Engineer: The target is FlgC, a flagellar basal-body rod protein from Aquifex aeolicus: MMDIFNALDISASGMYAQRIRMNTVASNLANYESFKSDGTPFNRLVPVFEAVENLEDPSEVYVNVREIREVPGFKLIYDPENPNADERGYVRLPNIEPVKEMVDMITAVRSYEANLKAFSLTKEIFERTFEAWK

The starting design is an 86-residue minibinder: MAKRKLNKKELKKAKKKLRKDLKKFVKEIQKSIKKINKATDELFASDDFDLDKVKEILGLMDSPTRMLERYARSYKSQPEHIIASE

Here is the predicted structure of the unmutated complex.
């Protein structure tokens, strides 16, 4: 009974982590050509995860989101028609590659599905066990 | 049919279309993620197990996966020099 609740917590923590990854990737995709209010390029967002052990049972490990880090950097693109182009015709754009972000999104979606299926199966087994005891 | 190189004007037009398609795709993905997040919040807000909500969320997950796969296939089918210049 206690192991079932821990399994639910572990899979729920994984779902939460992947929701943060999906949101972060979506933000990066939305801002792949965006500028901040100070005129500098949007910084790519990266979630930082950590594994957390239950002190009373170290075999129980769940995922926590430590922070969402902004990674500074930019790429130079020759686009003299761009209103943000410098005197040489170059624009500083976010260091975000949309295709790579899409791959990260697919990975996050697949991981979320796996955690949700684990959560759902665990809940179904728990409920059937109680029904069989009636 | 052999792929031909695009001239400078054709390349610029193709890049503009890819950017437009990507922006439209991003809006659709964000909308799909918002639905997934809302349904997930509703699942965990309930004390009772709701299998119908789980099925709803799993169904919602198919949409962004199919959108990403379709866009990636379409993007990869573009002439290589267009893709490489992005």
């Amino acid at each position: 009974m206690m192991d079932i609740f821990n399994a639910l917590d572990i899979s729920a923590s994984g779902m939460y982590a992947q929701r943060i990854r999906m949101n972060t990737v979506a933000s990066n995709l939305a801002n792949y050509e965006s500028f901040k209010s100070d005129g500098t390029p949007f910084n790519r967002l990266v979630p930082v995860f950590e594994a957390v052990e239950n002190l009373e049972d170290p075999s129980e490990v769940y995922v926590n989101v430590r922070e969402i880090r902004e990674v500074p950097g930019f790429k130079l693109i020759y686009d003299p028609e761009n209103p943000n182009a410098d005197e040489r015709g170059y624009v500083r754009l976010p260091n975000i590659e949309p295709v790579k972000e899409m791959v990260d999104m697919i990975t996050a979606v697949r991981s979320y599905e796996a955690n949700l299926k684990a959560f759902s199966l665990t809940k179904e087994i728990f409920e059937r066990t109680f029904e069989a005891w009636k | 049919m052999a792929k031909r190189k695009l001239n400078k004007k054709e390349l610029k037009k193709a890049k503009k279309k890819l950017r437009k398609d990507l922006k439209k795709f991003v809006k659709e993905i964000q909308k799909s993620i918002k639905k997934i997040n809302k349904a997930t919040d509703e699942l965990f807000a309930s004390d009772d197990f709701d299998l119908d909500k789980v099925k709803e969320i799993l169904g919602l997950m198919d949409s962004p996966t199919r959108m990403l796969e379709r866009y990636a296939r379409s993007y990869k089918s573009q002439p290589e020099h267009i893709i490489a210049s992005e």

How does it sit?

Analyst: All structures and outcomes here are computed, and none is confirmed by experiment. Two binder helices lie against a mostly helical surface. On helix 1, I33 meets target M22 and M105, N37 and D41 engage target R19, and F44 reaches target F119. Loop residue F49 rests on target K123 and E127. Helix 2 runs along the target from S120 to V99.

Engineer: What does N37P do? This helix 1 asparagine hydrogen-bonds to target R19 and N23.

Analyst: It is computed to be strongly unfavorable, with no reliable placement of the binder. Proline cannot make those bonds and probably distorts the helix.

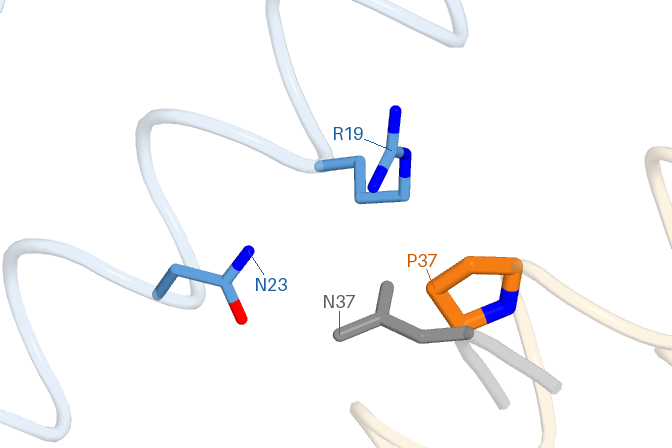
N37P beside target R19 and N23, with the old side chain gray, the new one orange and target residues blue. These views use one predicted model apiece and draw its polar contacts as dashes; the description keeps to bonds found in a majority of the models.

Engineer: And Q30V, where helix 1 grazes target A26 and A30?

Analyst: That comes out neutral. Valine just brushes target A26, suggesting a peripheral position.

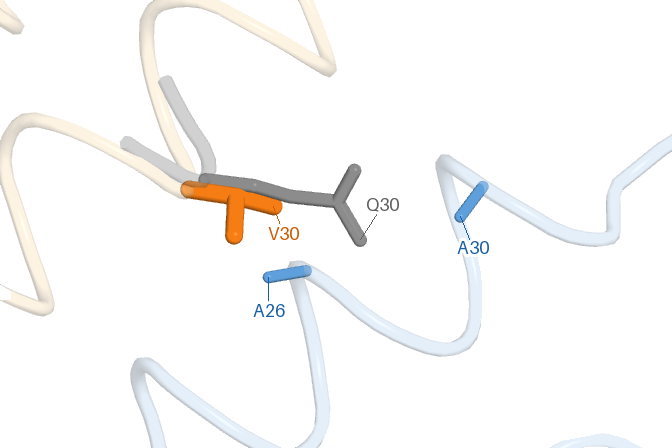
Q30V with target A26 and A30.

Engineer: I33F enlarges the helix 1 residue against target M22 and M105. What follows?

Analyst: Essentially no change. Phenylalanine keeps both and adds target A26 and V109, so there seems to be room, but no reward for filling it.

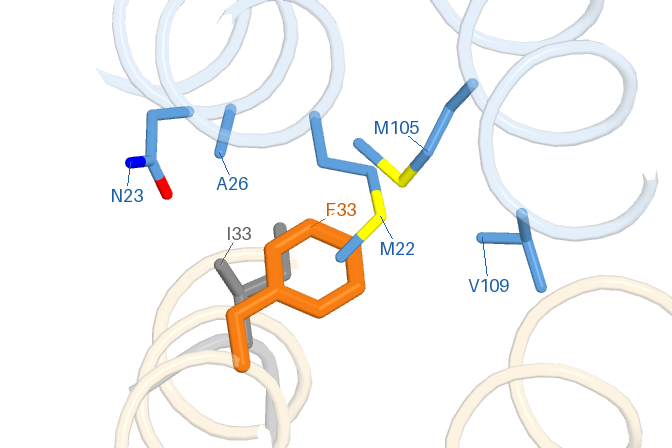
I33F among target M22, A26, M105 and V109.

Engineer: What about Y71V, on helix 2 against target M102?

Analyst: The mutation is computed to be unfavorable. Valine still touches target M102, so the contacts offer no clear explanation. Its short, branched side chain may suit this helical site poorly.

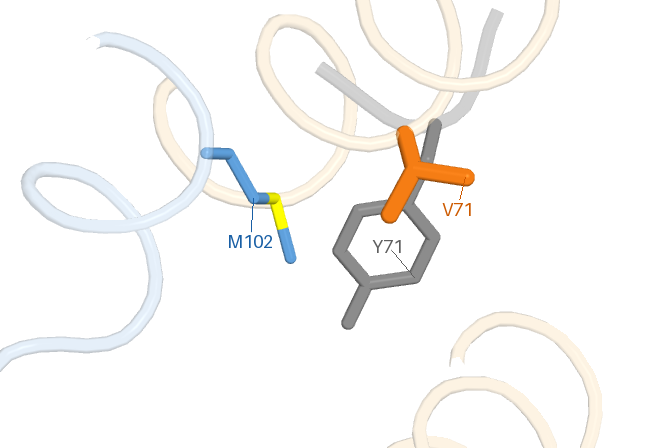
Y71V beside target M102.

Engineer: V54 on helix 2 rests against target L116 and S120. How does V54K fare?

Analyst: It is computed to be unfavorable, and the binder's position becomes uncertain. A long, charged side chain may fit badly against that target leucine.

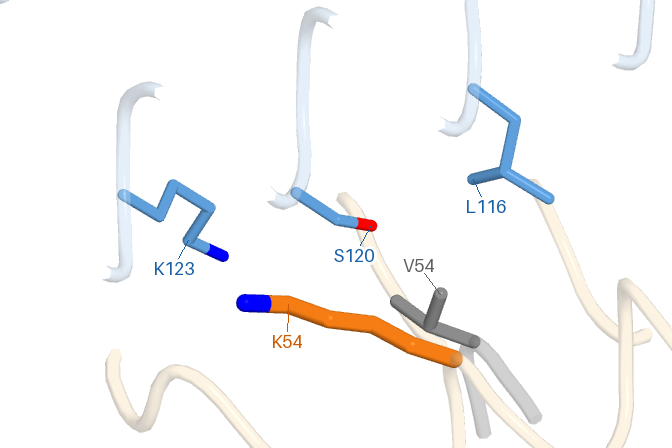
V54K with target L116, S120 and K123.

Engineer: Take F25Y+L43W+L58V. On helix 1, F25 has no consistent contact and L43 grazes target L116. On helix 2, L58 meets target L116 and K117.

Analyst: Together they are computed to be unfavorable. No dependable pose emerges, and the blame cannot be divided.

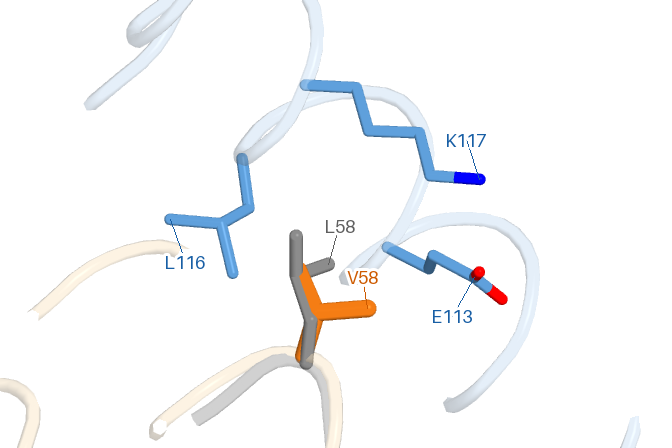
L58V with target E113, L116 and K117.

Engineer: And I29T, at a helix 1 residue that only skims target M105?

Analyst: Unfavorable in the computation, with the docking left unresolved. Isoleucine may support the binder's own hydrophobic packing better than polar threonine.

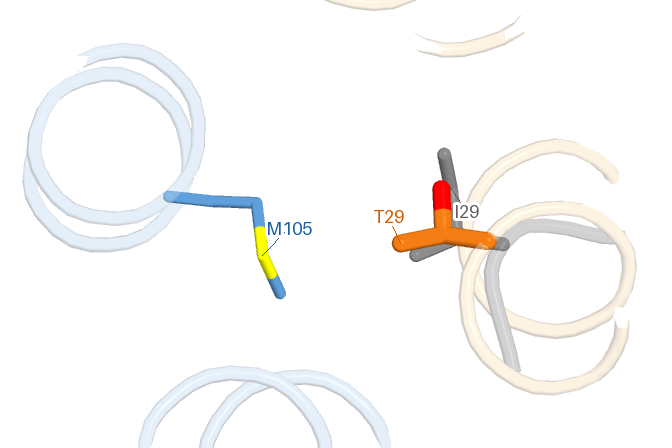
I29T near target M105.

Engineer: What of T40M+F49A+L58I? T40 on helix 1 touches target R19 and hydrogen-bonds to target Y112. F49 lies on target K123 and E127, and L58 on target L116 and K117.

Analyst: This candidate is computed to be highly unfavorable and has no trustworthy pose. Losing the hydroxyl or the loop's aromatic ring could matter, but neither is isolated.

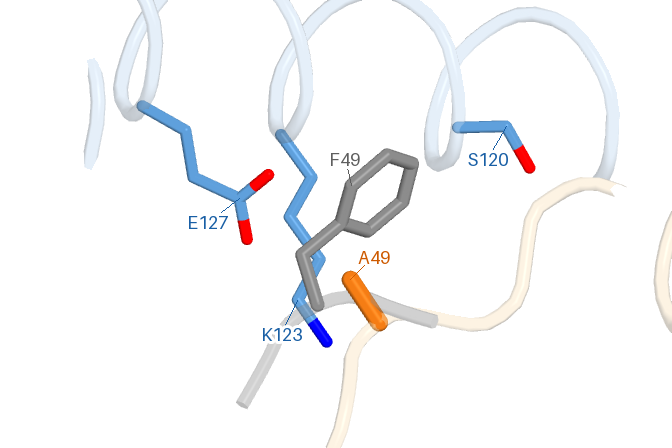
F49A with target S120, K123 and E127.

Engineer: M61 on helix 2 contacts target M22, V109, Y112 and E113. What does M61L do?

Analyst: It is computed to be slightly favorable, and the start plus M61L becomes the working design. Leucine sits against target Y112 and E113. Contacts alone don't explain the gain, though a less flexible hydrophobic side chain may settle more easily.

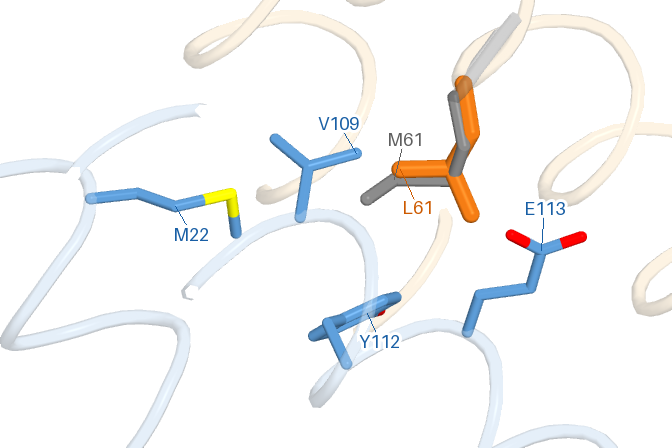
M61L among target M22, V109, Y112 and E113.

Engineer: In that working design, L43 touches target F119. What about L43W alone?

Analyst: It is computed to be unfavorable. Tryptophan reaches target M15 and F119 while binder F44 loses both, so the neighboring rings may compete.

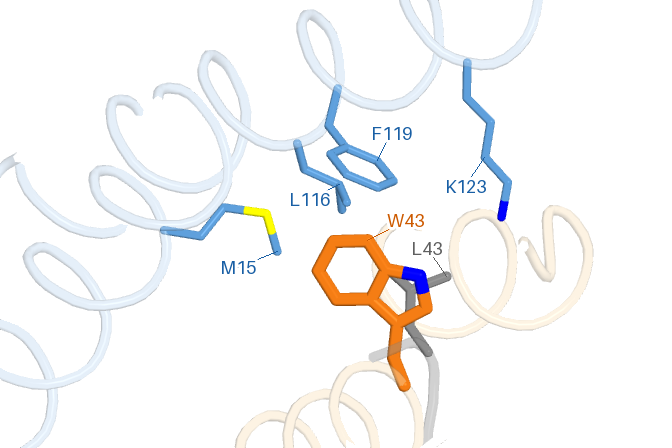
L43W with target M15, L116 and F119.

Engineer: The binder's own R19, on helix 1, forms a salt bridge with target E33. And R19Y?

Analyst: The prediction hardly moves, so arginine stays. Tyrosine leans on target Y32, perhaps offsetting the loss of that bridge and another between binder K12 and target E81.

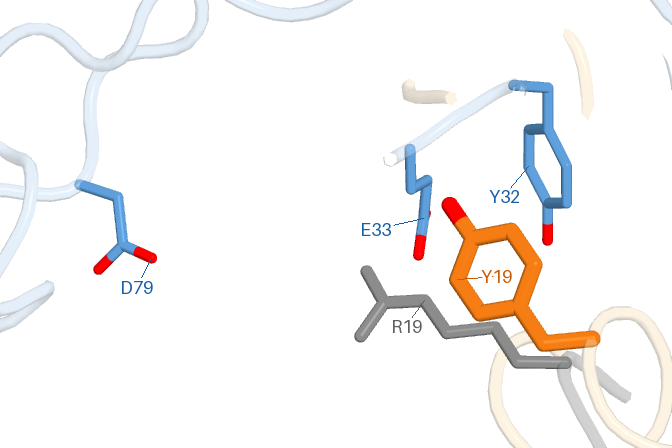
Binder R19Y near target Y32 and E33.

Engineer: Consider V54W+L61Y+E69L on helix 2. V54 meets target L116 and S120, L61 meets target Y112 and E113, and E69 has no regular partner.

Analyst: The set is computed to be very unfavorable, leaving no convincing arrangement. The larger rings may crowd the interface, though the individual effects are unknown.

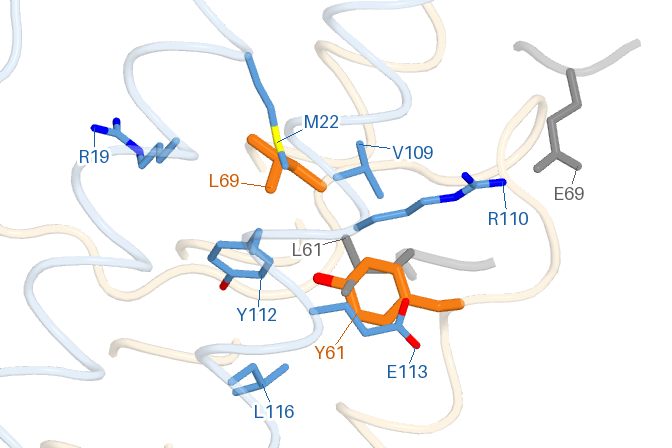
L61Y+E69L with target residues including R110, Y112 and E113.

Engineer: How about R19Q+I33Y+F44V on helix 1? Binder R19 pairs with target E33, I33 touches target M22 and M105, and F44 covers target A12, M15 and F119.

Analyst: That combination is computed to be unfavorable. Glutamine hydrogen-bonds to target E33, tyrosine keeps both methionines, and valine retains only target F119. Reduced packing or the lost charge pair could contribute.

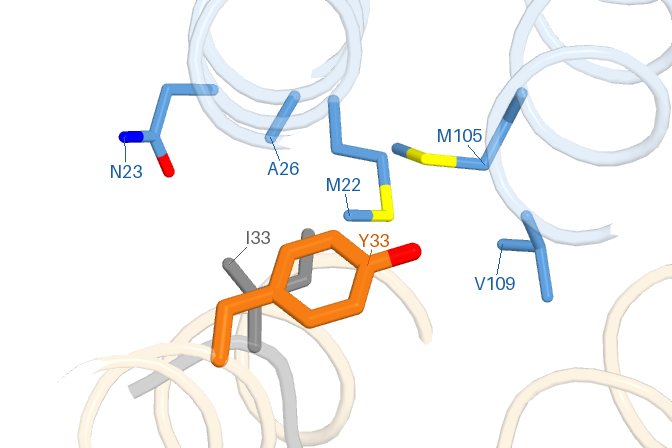
I33Y among target M22, N23, A26, M105 and V109.

Engineer: And D48G+L61M+Y71G? Loop residue D48 brushes target K123, L61 lies on target Y112 and E113, and Y71 on target M102.

Analyst: The computed effect is unfavorable, and the pose is uncertain. The glycines may loosen the binder, and methionine reverses an earlier small gain.

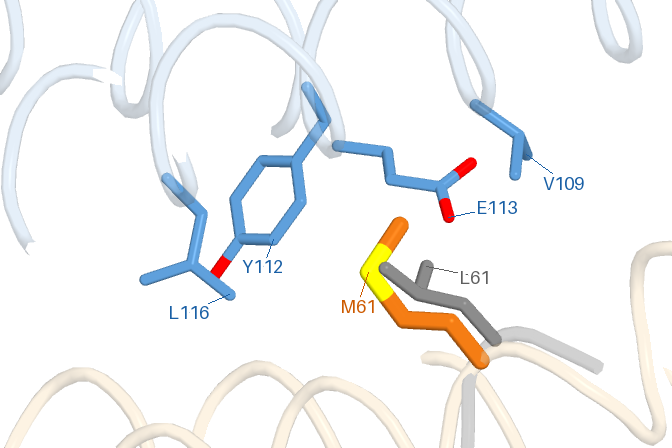
L61M with target V109, Y112, E113 and L116.

Engineer: What about L43W+L58V+P64F? L43 touches target F119, L58 touches target L116 and K117, and P64 on helix 2 has no lasting contact.

Analyst: This is computed to be strongly favorable, and all three join the working design. W43 lies against target L116 and F119, V58 makes only glancing contacts, and F64 covers target M105 and V109. Replacing proline plausibly steadies the helix while adding hydrophobic packing. L43W alone is unfavorable, so context matters, but no candidate isolates P64F.

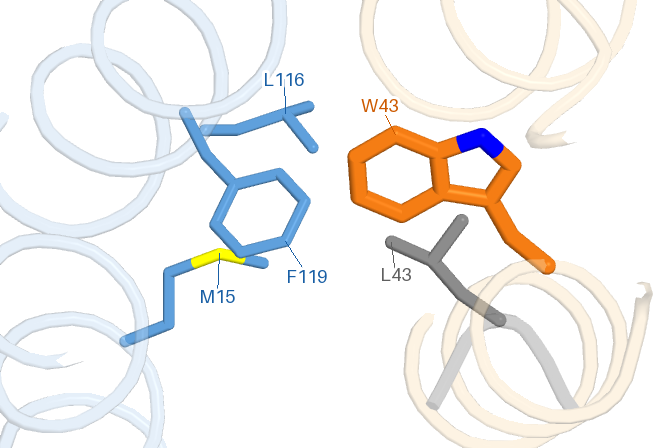
L43W beside target M15, L116 and F119.

Engineer: F44 now rests on target M15 and F119. What does F44Y do?

Analyst: It is computed to be sharply unfavorable. Tyrosine touches target A12 and F119 but leaves M15. Its hydroxyl may be poorly accommodated in this nonpolar patch.

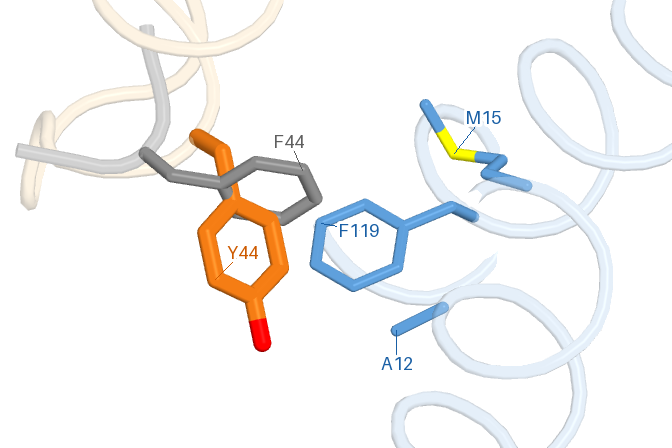
F44Y with target A12, M15 and F119.

Engineer: And T40S+T65D+A72T? T40 hydrogen-bonds to target Y112. On helix 2, T65 skims target I106, V109 and R110, and A72 meets target M102.

Analyst: The result is about neutral, so none is kept. Serine preserves the hydrogen bond, aspartate forms a salt bridge with target R110, and threonine still meets target M102. The added charge pair brings no evident net benefit in this combination.

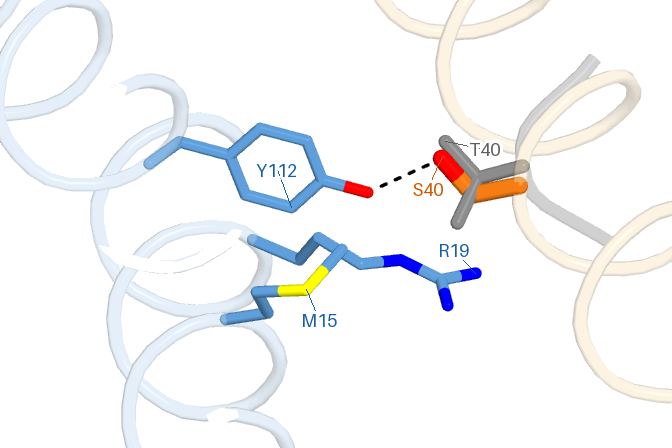
T40S with target M15, R19 and Y112.

Engineer: L61 currently contacts target V109, Y112 and E113. How does L61R fare?

Analyst: It is computed to be heavily unfavorable, and the binder cannot be placed reliably. Burying a charge probably costs more than pairing with target E113 could repay.

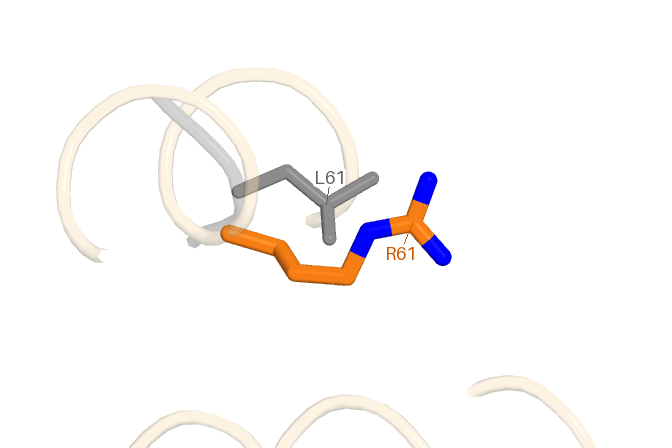
L61R, with the old binder laid onto the new pose and no target residue close enough to draw.

Engineer: Y71 now only grazes target M102. What about Y71K?

Analyst: Lysine is computed to be favorable and enters the working design. It lies against target M102 without a new salt bridge. Its long, helix-friendly side chain may follow the methionine better than short valine or a rigid ring.

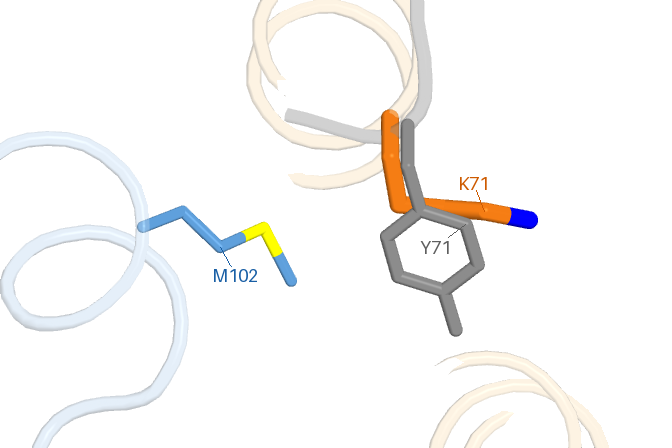
Y71K beside target M102.

Engineer: Which design is best overall?

Analyst: The one carrying L43W+L58V+M61L+P64F+Y71K, computed to be far more favorable than the start: MAKRKLNKKELKKAKKKLRKDLKKFVKEIQKSIKKINKATDEWFASDDFDLDKVKEIVGLLDSFTRMLERKARSYKSQPEHIIASE

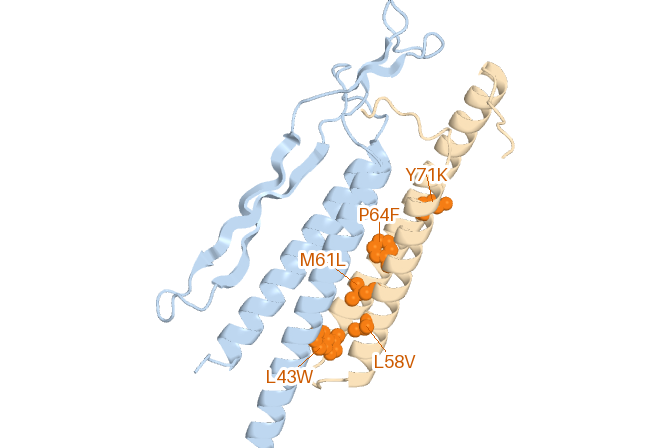
The final complex, with the target pale blue, the binder pale orange and side chains that differ from the start as orange spheres.

Engineer: So what does this target want from a binder?

Analyst: The predictions favor two intact helices presenting a hydrophobic face. That means leucine at binder position 61 against target V109 and Y112, and phenylalanine at 44 against target M15 and F119. Binder F64 over target M105 and V109 is favored as a set with W43 and V58. Position 33 accepts isoleucine or phenylalanine, while 71 does best with lysine along target M102.

The favored design also keeps polar links: binder N37 and D41 to target R19, a small hydroxyl side chain at 40 to target Y112, and binder E69 to target R110. The predictions argue against proline at binder position 37, lysine at 54, arginine at 61, threonine at 29, tyrosine at 44 and valine at 71, and against adding tryptophan at 43 by itself.